Scientist: A binder at this site must cover hydrophobic side chains on a sheet while accommodating the lysines and arginine beside them. The target is adaptor related protein complex 1 subunit sigma 3, and the design is an 82-residue minibinder.

Target sequence: MIHFILLFSRQGKLRLQKWYTTLPDKERKKITREIVQTILARNQKMSSFVDWKDLKLVYKRCMLVYIFAVQ

Starting binder: SDFINFLDGAMRNVDAGSPIVEYLGRNENGVEELQRFPIDLEPEEGPDLHDPAVRARRRAELMRNIKIALIWMKATIKRLLQ

Folding the sequences together gives this model.
């Protein structure tokens, strides 16, 4: 159900990650970069849900950006 | 569930000021294992980062913000997965 949990700064610095899918580090880093770019490009007034590939990202943007991904 | 156990462990370690989340989780074989996940607490660029007092203040603020994030995540996962 939950694929991963990410916590990053408003500047995109990853603070905490927890993965529930087995992926190579290269793939995890690629996904992280794409998600950080996608979330930080969004307007602060936009929905806290975004479809990303076959996942739904649930996030909140405060002093940090908190996100988890579900299928 | 493992998500809740992870979040509770993270909150305990943040409360203790630890840069590492430790929690007892179950592996694929159902065996409990102590698992460790680092928290990146390095301050981002800013004024006066050479001052140890400023660095300590920024670290404490980051720890508080991480705890707020973990609380929100636990509450939201429970609401959406009930």
């Amino acid at each position: 159900m939950i694929h991963f949990i990410l916590l990053f700064s408003r500047q995109g610095k990853l603070r905490l990650q927890k993965w529930y899918t087995t992926l190579p580090d290269k793939e995890r880093k690629k996904i992280t970069r794409e998600i950080v770019q996608t979330i930080l490009a969004r307007n602060q007034k936009m929905s806290s849900f975004v479809d990303w590939k076959d996942l739904k990202l649930v996030y909140k943007r405060c002093m940090l950006v908190y996100i988890f991904a579900v299928q | 569930s493992d998500f809740i156990n992870f979040l509770d462990g993270a909150m305990r370690n943040v409360d203790a000021g630890s840069p590492i989340v430790e929690y007892l989780g179950r592996n694929e074989n159902g065996v409990e294992e102590l698992q460790r996940f680092p928290i990146d607490l390095e301050p981002e660029e800013g004024p006066d980062l050479h001052d140890p007092a400023v660095r300590a203040r920024r670290r404490a603020e980051l720890m508080r913000n991480i705890k707020i994030a973990l609380i929100w995540m636990k509450a939201t996962i429970k609401r959406l997965l009930q």

Colleague: Every structure and binding effect here is computed rather than measured. Each variant is compared with the template, meaning the best design so far.

Scientist: The binder's F6, in helix 1, rests on target L16 and K18, while its loop residue E28 has no lasting contact. What do F6K and E28R do to affinity?

Colleague: They are predicted to reduce it. K6 only grazes target Y20, and binder D2 and Y23 lose their hydrogen bonds to the target. A positive charge probably replaces the ring poorly beside K18, though E28R may contribute.

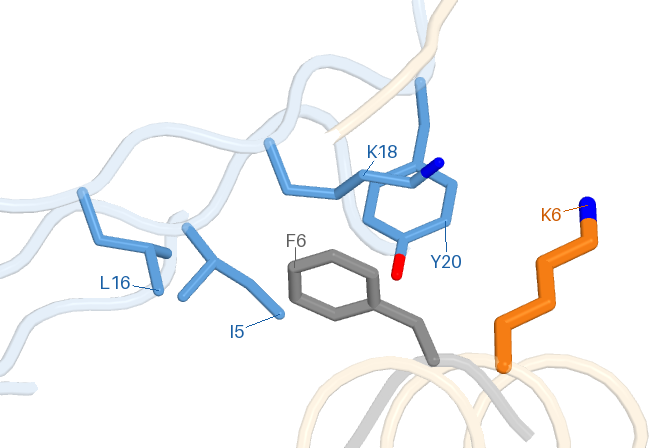
F6K, with the old side chain gray, the new one orange, and target I5, L16, K18 and Y20 blue. Only one of the repeated predictions is pictured each time, with dashes for its possible hydrogen bonds; the description keeps to bonds found in a majority of the models.

Scientist: In helix 2, L80 touches target V58. Weaker or stronger: the binder with L80M and the loop change E28Q?

Colleague: Neither, by prediction. M80 lies against target F68 and V70, binder L81 leaves target I2, and Q28 stays unengaged. It looks like an even trade of hydrophobic contacts.

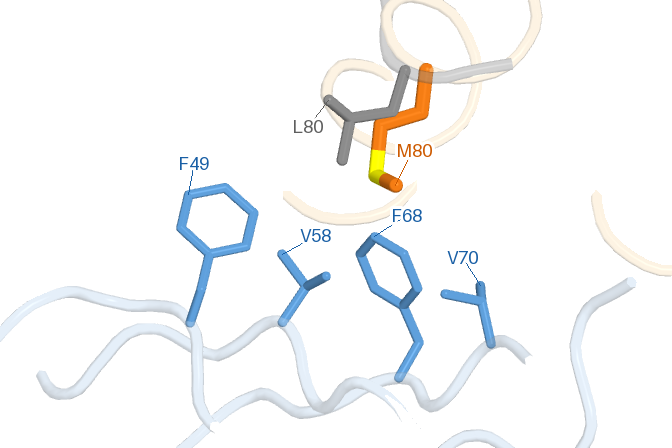
L80M with target F49, V58, F68 and V70.

Scientist: F3 in helix 1 sits against target I2 and Y20. Will F3V let the binder engage the target more strongly?

Colleague: Yes, more strongly in the model, and F3V enters the template. Valine keeps both partners, so the contacts don't explain the gain. Perhaps the smaller side chain fits more easily.

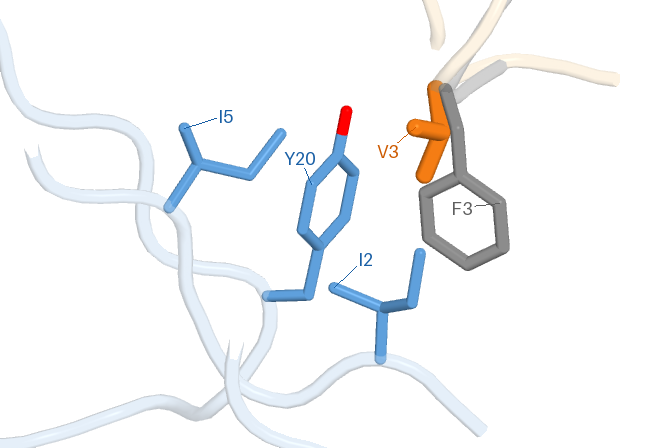
F3V with target I2, I5 and Y20.

Scientist: F6L replaces the ring lying on target L16 and K18, and I68A shortens a helix 2 residue that brushes target Y66. Do they leave binding intact?

Colleague: No, they impair predicted binding. L6 keeps K18 but loses L16, and binder D2 lets go of target Y20. Binder F37 and I39 now reach L16, apparently without compensating. Leucine may lack the ring's breadth, but this pair cannot separate the changes.

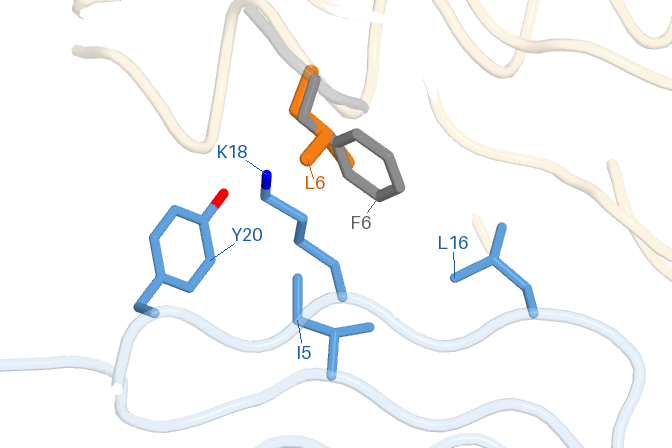
F6L with target I5, L16, K18 and Y20.

Scientist: F37, on the binder's second strand, leans on target K18. Should F37V be considered a downgrade from the template?

Colleague: No, essentially a lateral move in the predictions, so the template stays. V37 merely skims target L16, Q17 and K18, while binder F6 gains target I5. The ring at 37 seems dispensable.

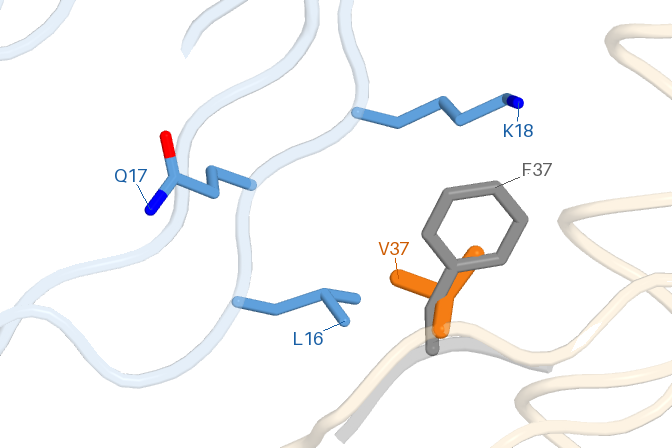
F37V with target L16, Q17 and K18.

Scientist: The binder's L7, in helix 1, grazes target I5, and its I66, in helix 2, meets the target's own L7. Is the variant with L7Y and I66E a stronger binder?

Colleague: No, it is predicted to be far weaker. The binder shifts, Y7 meets target Y66, and E66 hydrogen bonds to that tyrosine and the backbone of target M63. Binder D40 loses its salt bridge to target K13. Burying a carboxylate may cost more than those bonds repay, and the bulkier Y7 could also displace the binder.

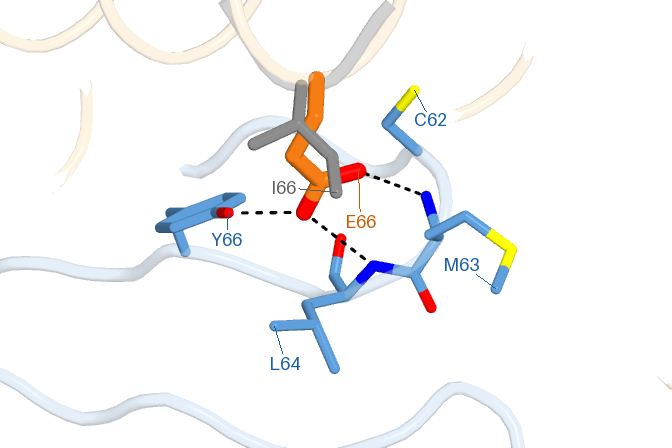
I66E with target C62, M63, L64 and Y66, the old binder overlaid on the new pose.

Scientist: Binder V3 touches target I2 and Y20, and the loop residue I39 brushes target R15 and L16. What do V3I and I39R do to affinity?

Colleague: They lower the computed affinity. I3 adds target I5, but R39 finds no stable partner and the binder shifts. Its D40 loses the salt bridge to target K13 and the backbone pairing with R15. Arginine may be repelled by this basic patch, although V3I could share the blame.

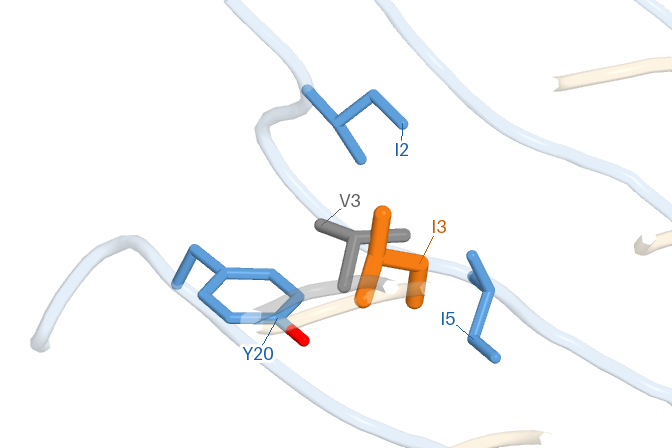
V3I with target I2, I5 and Y20.

Scientist: Now F37V and I68A together, trimming side chains that rest on target K18 and skim target Y66, respectively. Weaker or stronger?

Colleague: Neither, as modelled. Both new residues make only glancing contact, and binder F6 again gains target I5. Since I68A is tolerated here, F6L becomes the likelier cause of the earlier loss.

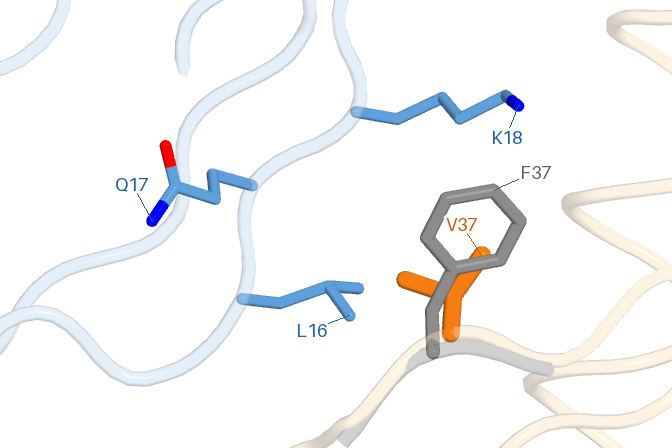
F37V with target L16, Q17 and K18.

Scientist: In helix 2, W72 spans target V58, Y59, K60, Y66 and F68, while I77 touches target I2 and F68. Will W72Y and I77E tighten the binder's hold?

Colleague: No, the predicted hold is much weaker. Y72 keeps only K60 and F68, and E77 has no lasting contact. A new salt bridge from binder E28 to target R28 does not rescue it. The smaller ring, a charge facing hydrophobic surface, or both could be responsible.

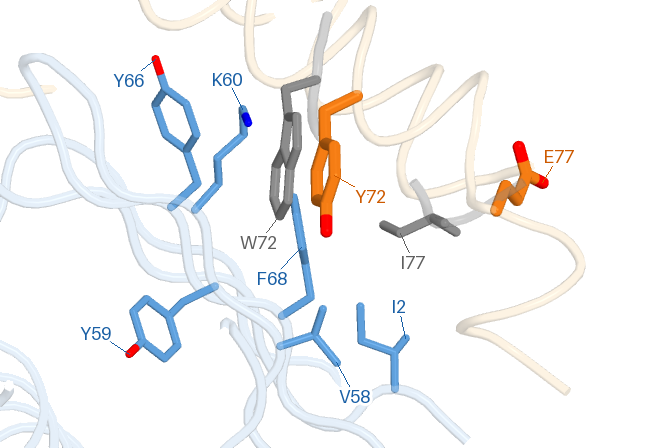
W72Y and I77E with target I2, V58, Y59, K60, Y66 and F68.

Scientist: Binder F6 and F37 both touch target K18, and F6 also covers target L16. Does binding survive F6Q with F37Y?

Colleague: It is predicted to suffer badly. Q6 hydrogen bonds to target Y20, which binder D2 releases, and Y37 only brushes target Q17. Every variant replacing F6 has lost that D2 bond, suggesting that the ring helps seat helix 1, though each carried another change.

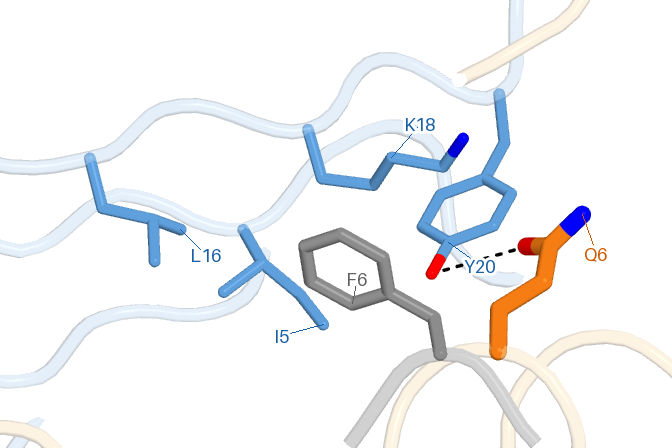
F6Q with target I5, L16, K18 and Y20.

Scientist: P38, on strand 2, skims target R15 and L16, and W72 has that broad footprint around target K60 and Y66. Is P38E with W72R a downgrade?

Colleague: No, it is computed to be about level, and neither change is kept. E38 has no stable partner and R72 retains only Y66, to which binder T76 gains a hydrogen bond. That may compensate. Tryptophan thus seems replaceable, which casts more suspicion on I77E.

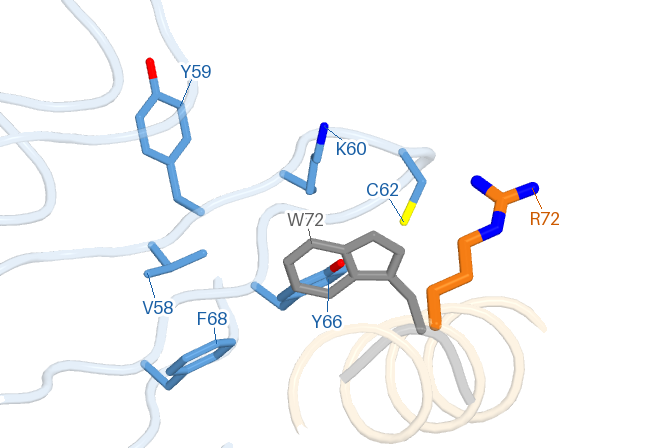
W72R with target V58, Y59, K60, Y66 and F68.

Scientist: D2, in helix 1, lies against target Y20 and hydrogen bonds to it. Is the D2N variant a stronger binder?

Colleague: No, it is expected to be weaker. N2 hardly reaches Y20, and the bond is gone. The two side chains are similar in size, so the charged carboxylate is probably the better acceptor here.

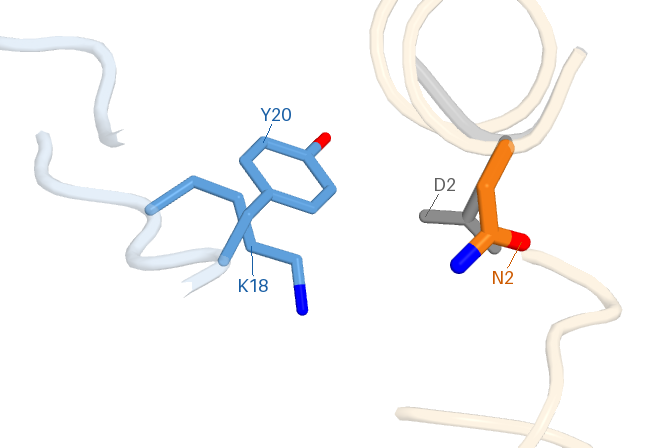
D2N with target K18 and Y20.

Scientist: The binder's loop residue L41 grazes target R15, and L62 in helix 2 touches target R15 and L64. How do L41Q and L62Y affect affinity?

Colleague: They reduce it in the model. Q41 still grazes R15, and Y62 keeps R15 but loses L64. Leucine may fit between those residues better than a rigid ring, though L41Q cannot be excluded.

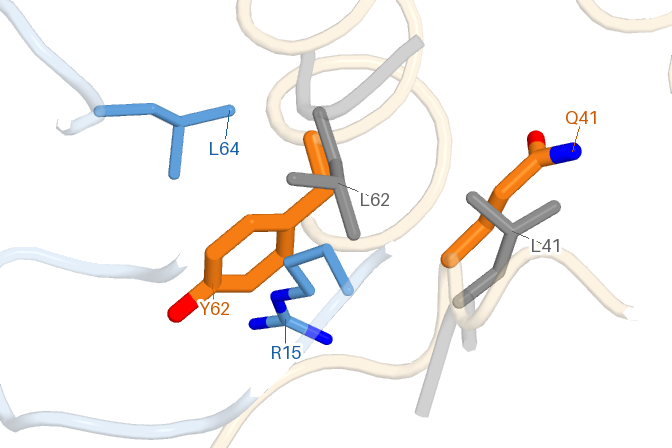
L62Y and L41Q with target R15 and L64.

Scientist: The binder's loop residue E44 hydrogen bonds to target S9, touches Q11 and K13, and forms a salt bridge with R15. Binder N13, in helix 1, has no lasting contact. Weaker or stronger with N13A and E44G?

Colleague: Stronger, by prediction, and both join the template. Neither new residue holds the target, although binder I39 gains target L16 and the backbone of binder V3 bonds to target Y20. The contacts don't readily explain this. Glycine might relax the loop, or alanine might stabilize the helix.

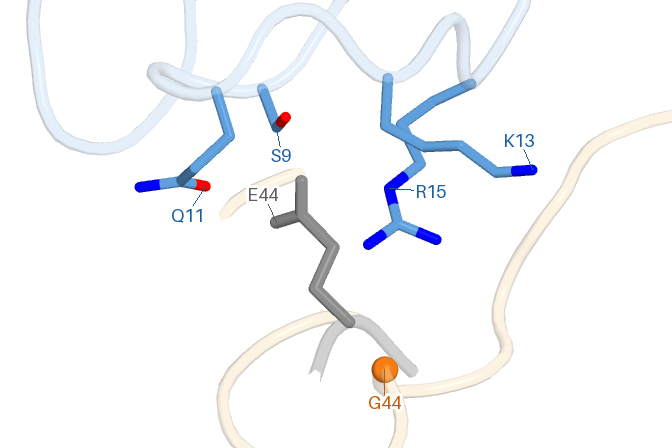
E44G with target S9, Q11, K13 and R15.

Scientist: Binder F37 still leans on target K18, and I77 on target I2 and F68. Will F37V with I77A engage the target more strongly?

Colleague: Yes, in the predictions, and both are carried forward. A77 keeps F68, while V37 skims target L16 and Q17. Binder M73 gains F68, and binder Y23 and T76 hydrogen bond to target K18 and Y66, respectively. F37V was neutral earlier, so alanine may be letting helix 2 settle, but I77A is never tested alone.

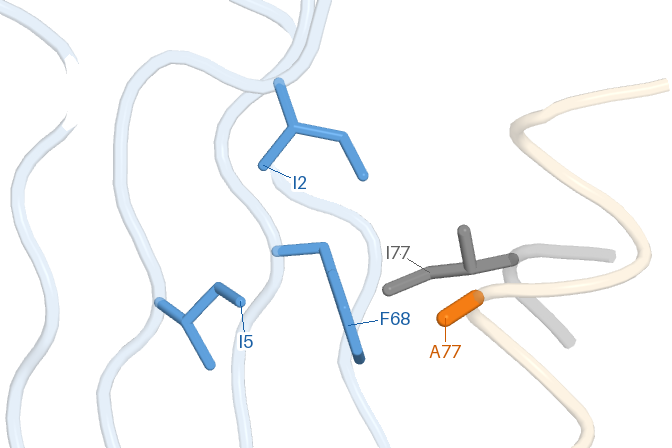
I77A with target I2, I5 and F68.

Scientist: In helix 2, A69 lightly touches target L7, C62 and Y66, and M73 lies across target L7, Y66 and F68. Do A69V and M73W leave binding intact?

Colleague: No, they severely impair predicted binding. V69 meets target K60 and Y66, W73 keeps only F68, and the binder shifts. Its V3 leaves target I2 and Y20, and its D2 loses the bond to Y20. The added bulk probably pushes helix 2 out of place.

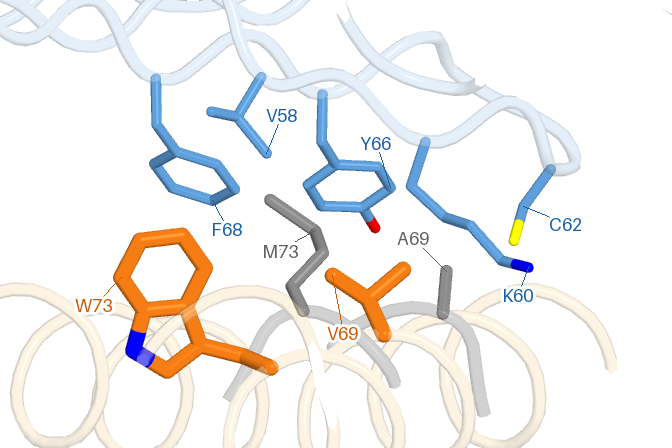
M73W and A69V with target V58, K60, C62, Y66 and F68, the old binder overlaid on the new pose.

Scientist: Which design comes out best overall?

Colleague: The one carrying F3V, N13A, F37V, E44G and I77A. It is predicted to bind far better than the start, and its interface is modelled with confidence.

Final binder: SDVINFLDGAMRAVDAGSPIVEYLGRNENGVEELQRVPIDLEPGEGPDLHDPAVRARRRAELMRNIKIALIWMKATAKRLLQ

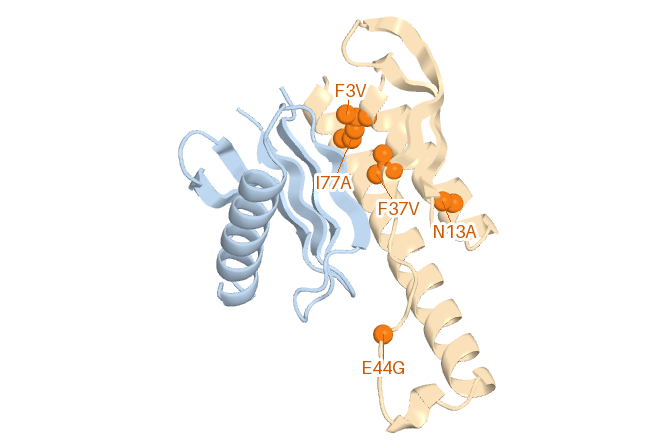
The final complex, with the target pale blue, the binder pale orange, and side chains that differ from the start as orange spheres.

Scientist: What does this target want from a binder?

Colleague: On helix 1, the predictions favor aspartate at 2 to bond with target Y20, a compact valine at 3 against target I2 and Y20, and phenylalanine at 6 over target L16 and K18. In the loop, they favor keeping the acidic D40 paired with target K13 and R15, whereas binder E44 can go.

On helix 2, they favor aliphatic residues at 62 and 66 near target R15 and L64, a flexible methionine at 73 across target L7, Y66 and F68, and small residues at 69 and 77, with T76 bonding to Y66. Binder positions 37, 68, 72 and 80 tolerate some variation.

They disfavor acids at binder positions 66 and 77, positive charges at 6 and 39, and extra bulk at 69 and 73. Those warnings come from paired changes, so the share belonging to each position remains an inference.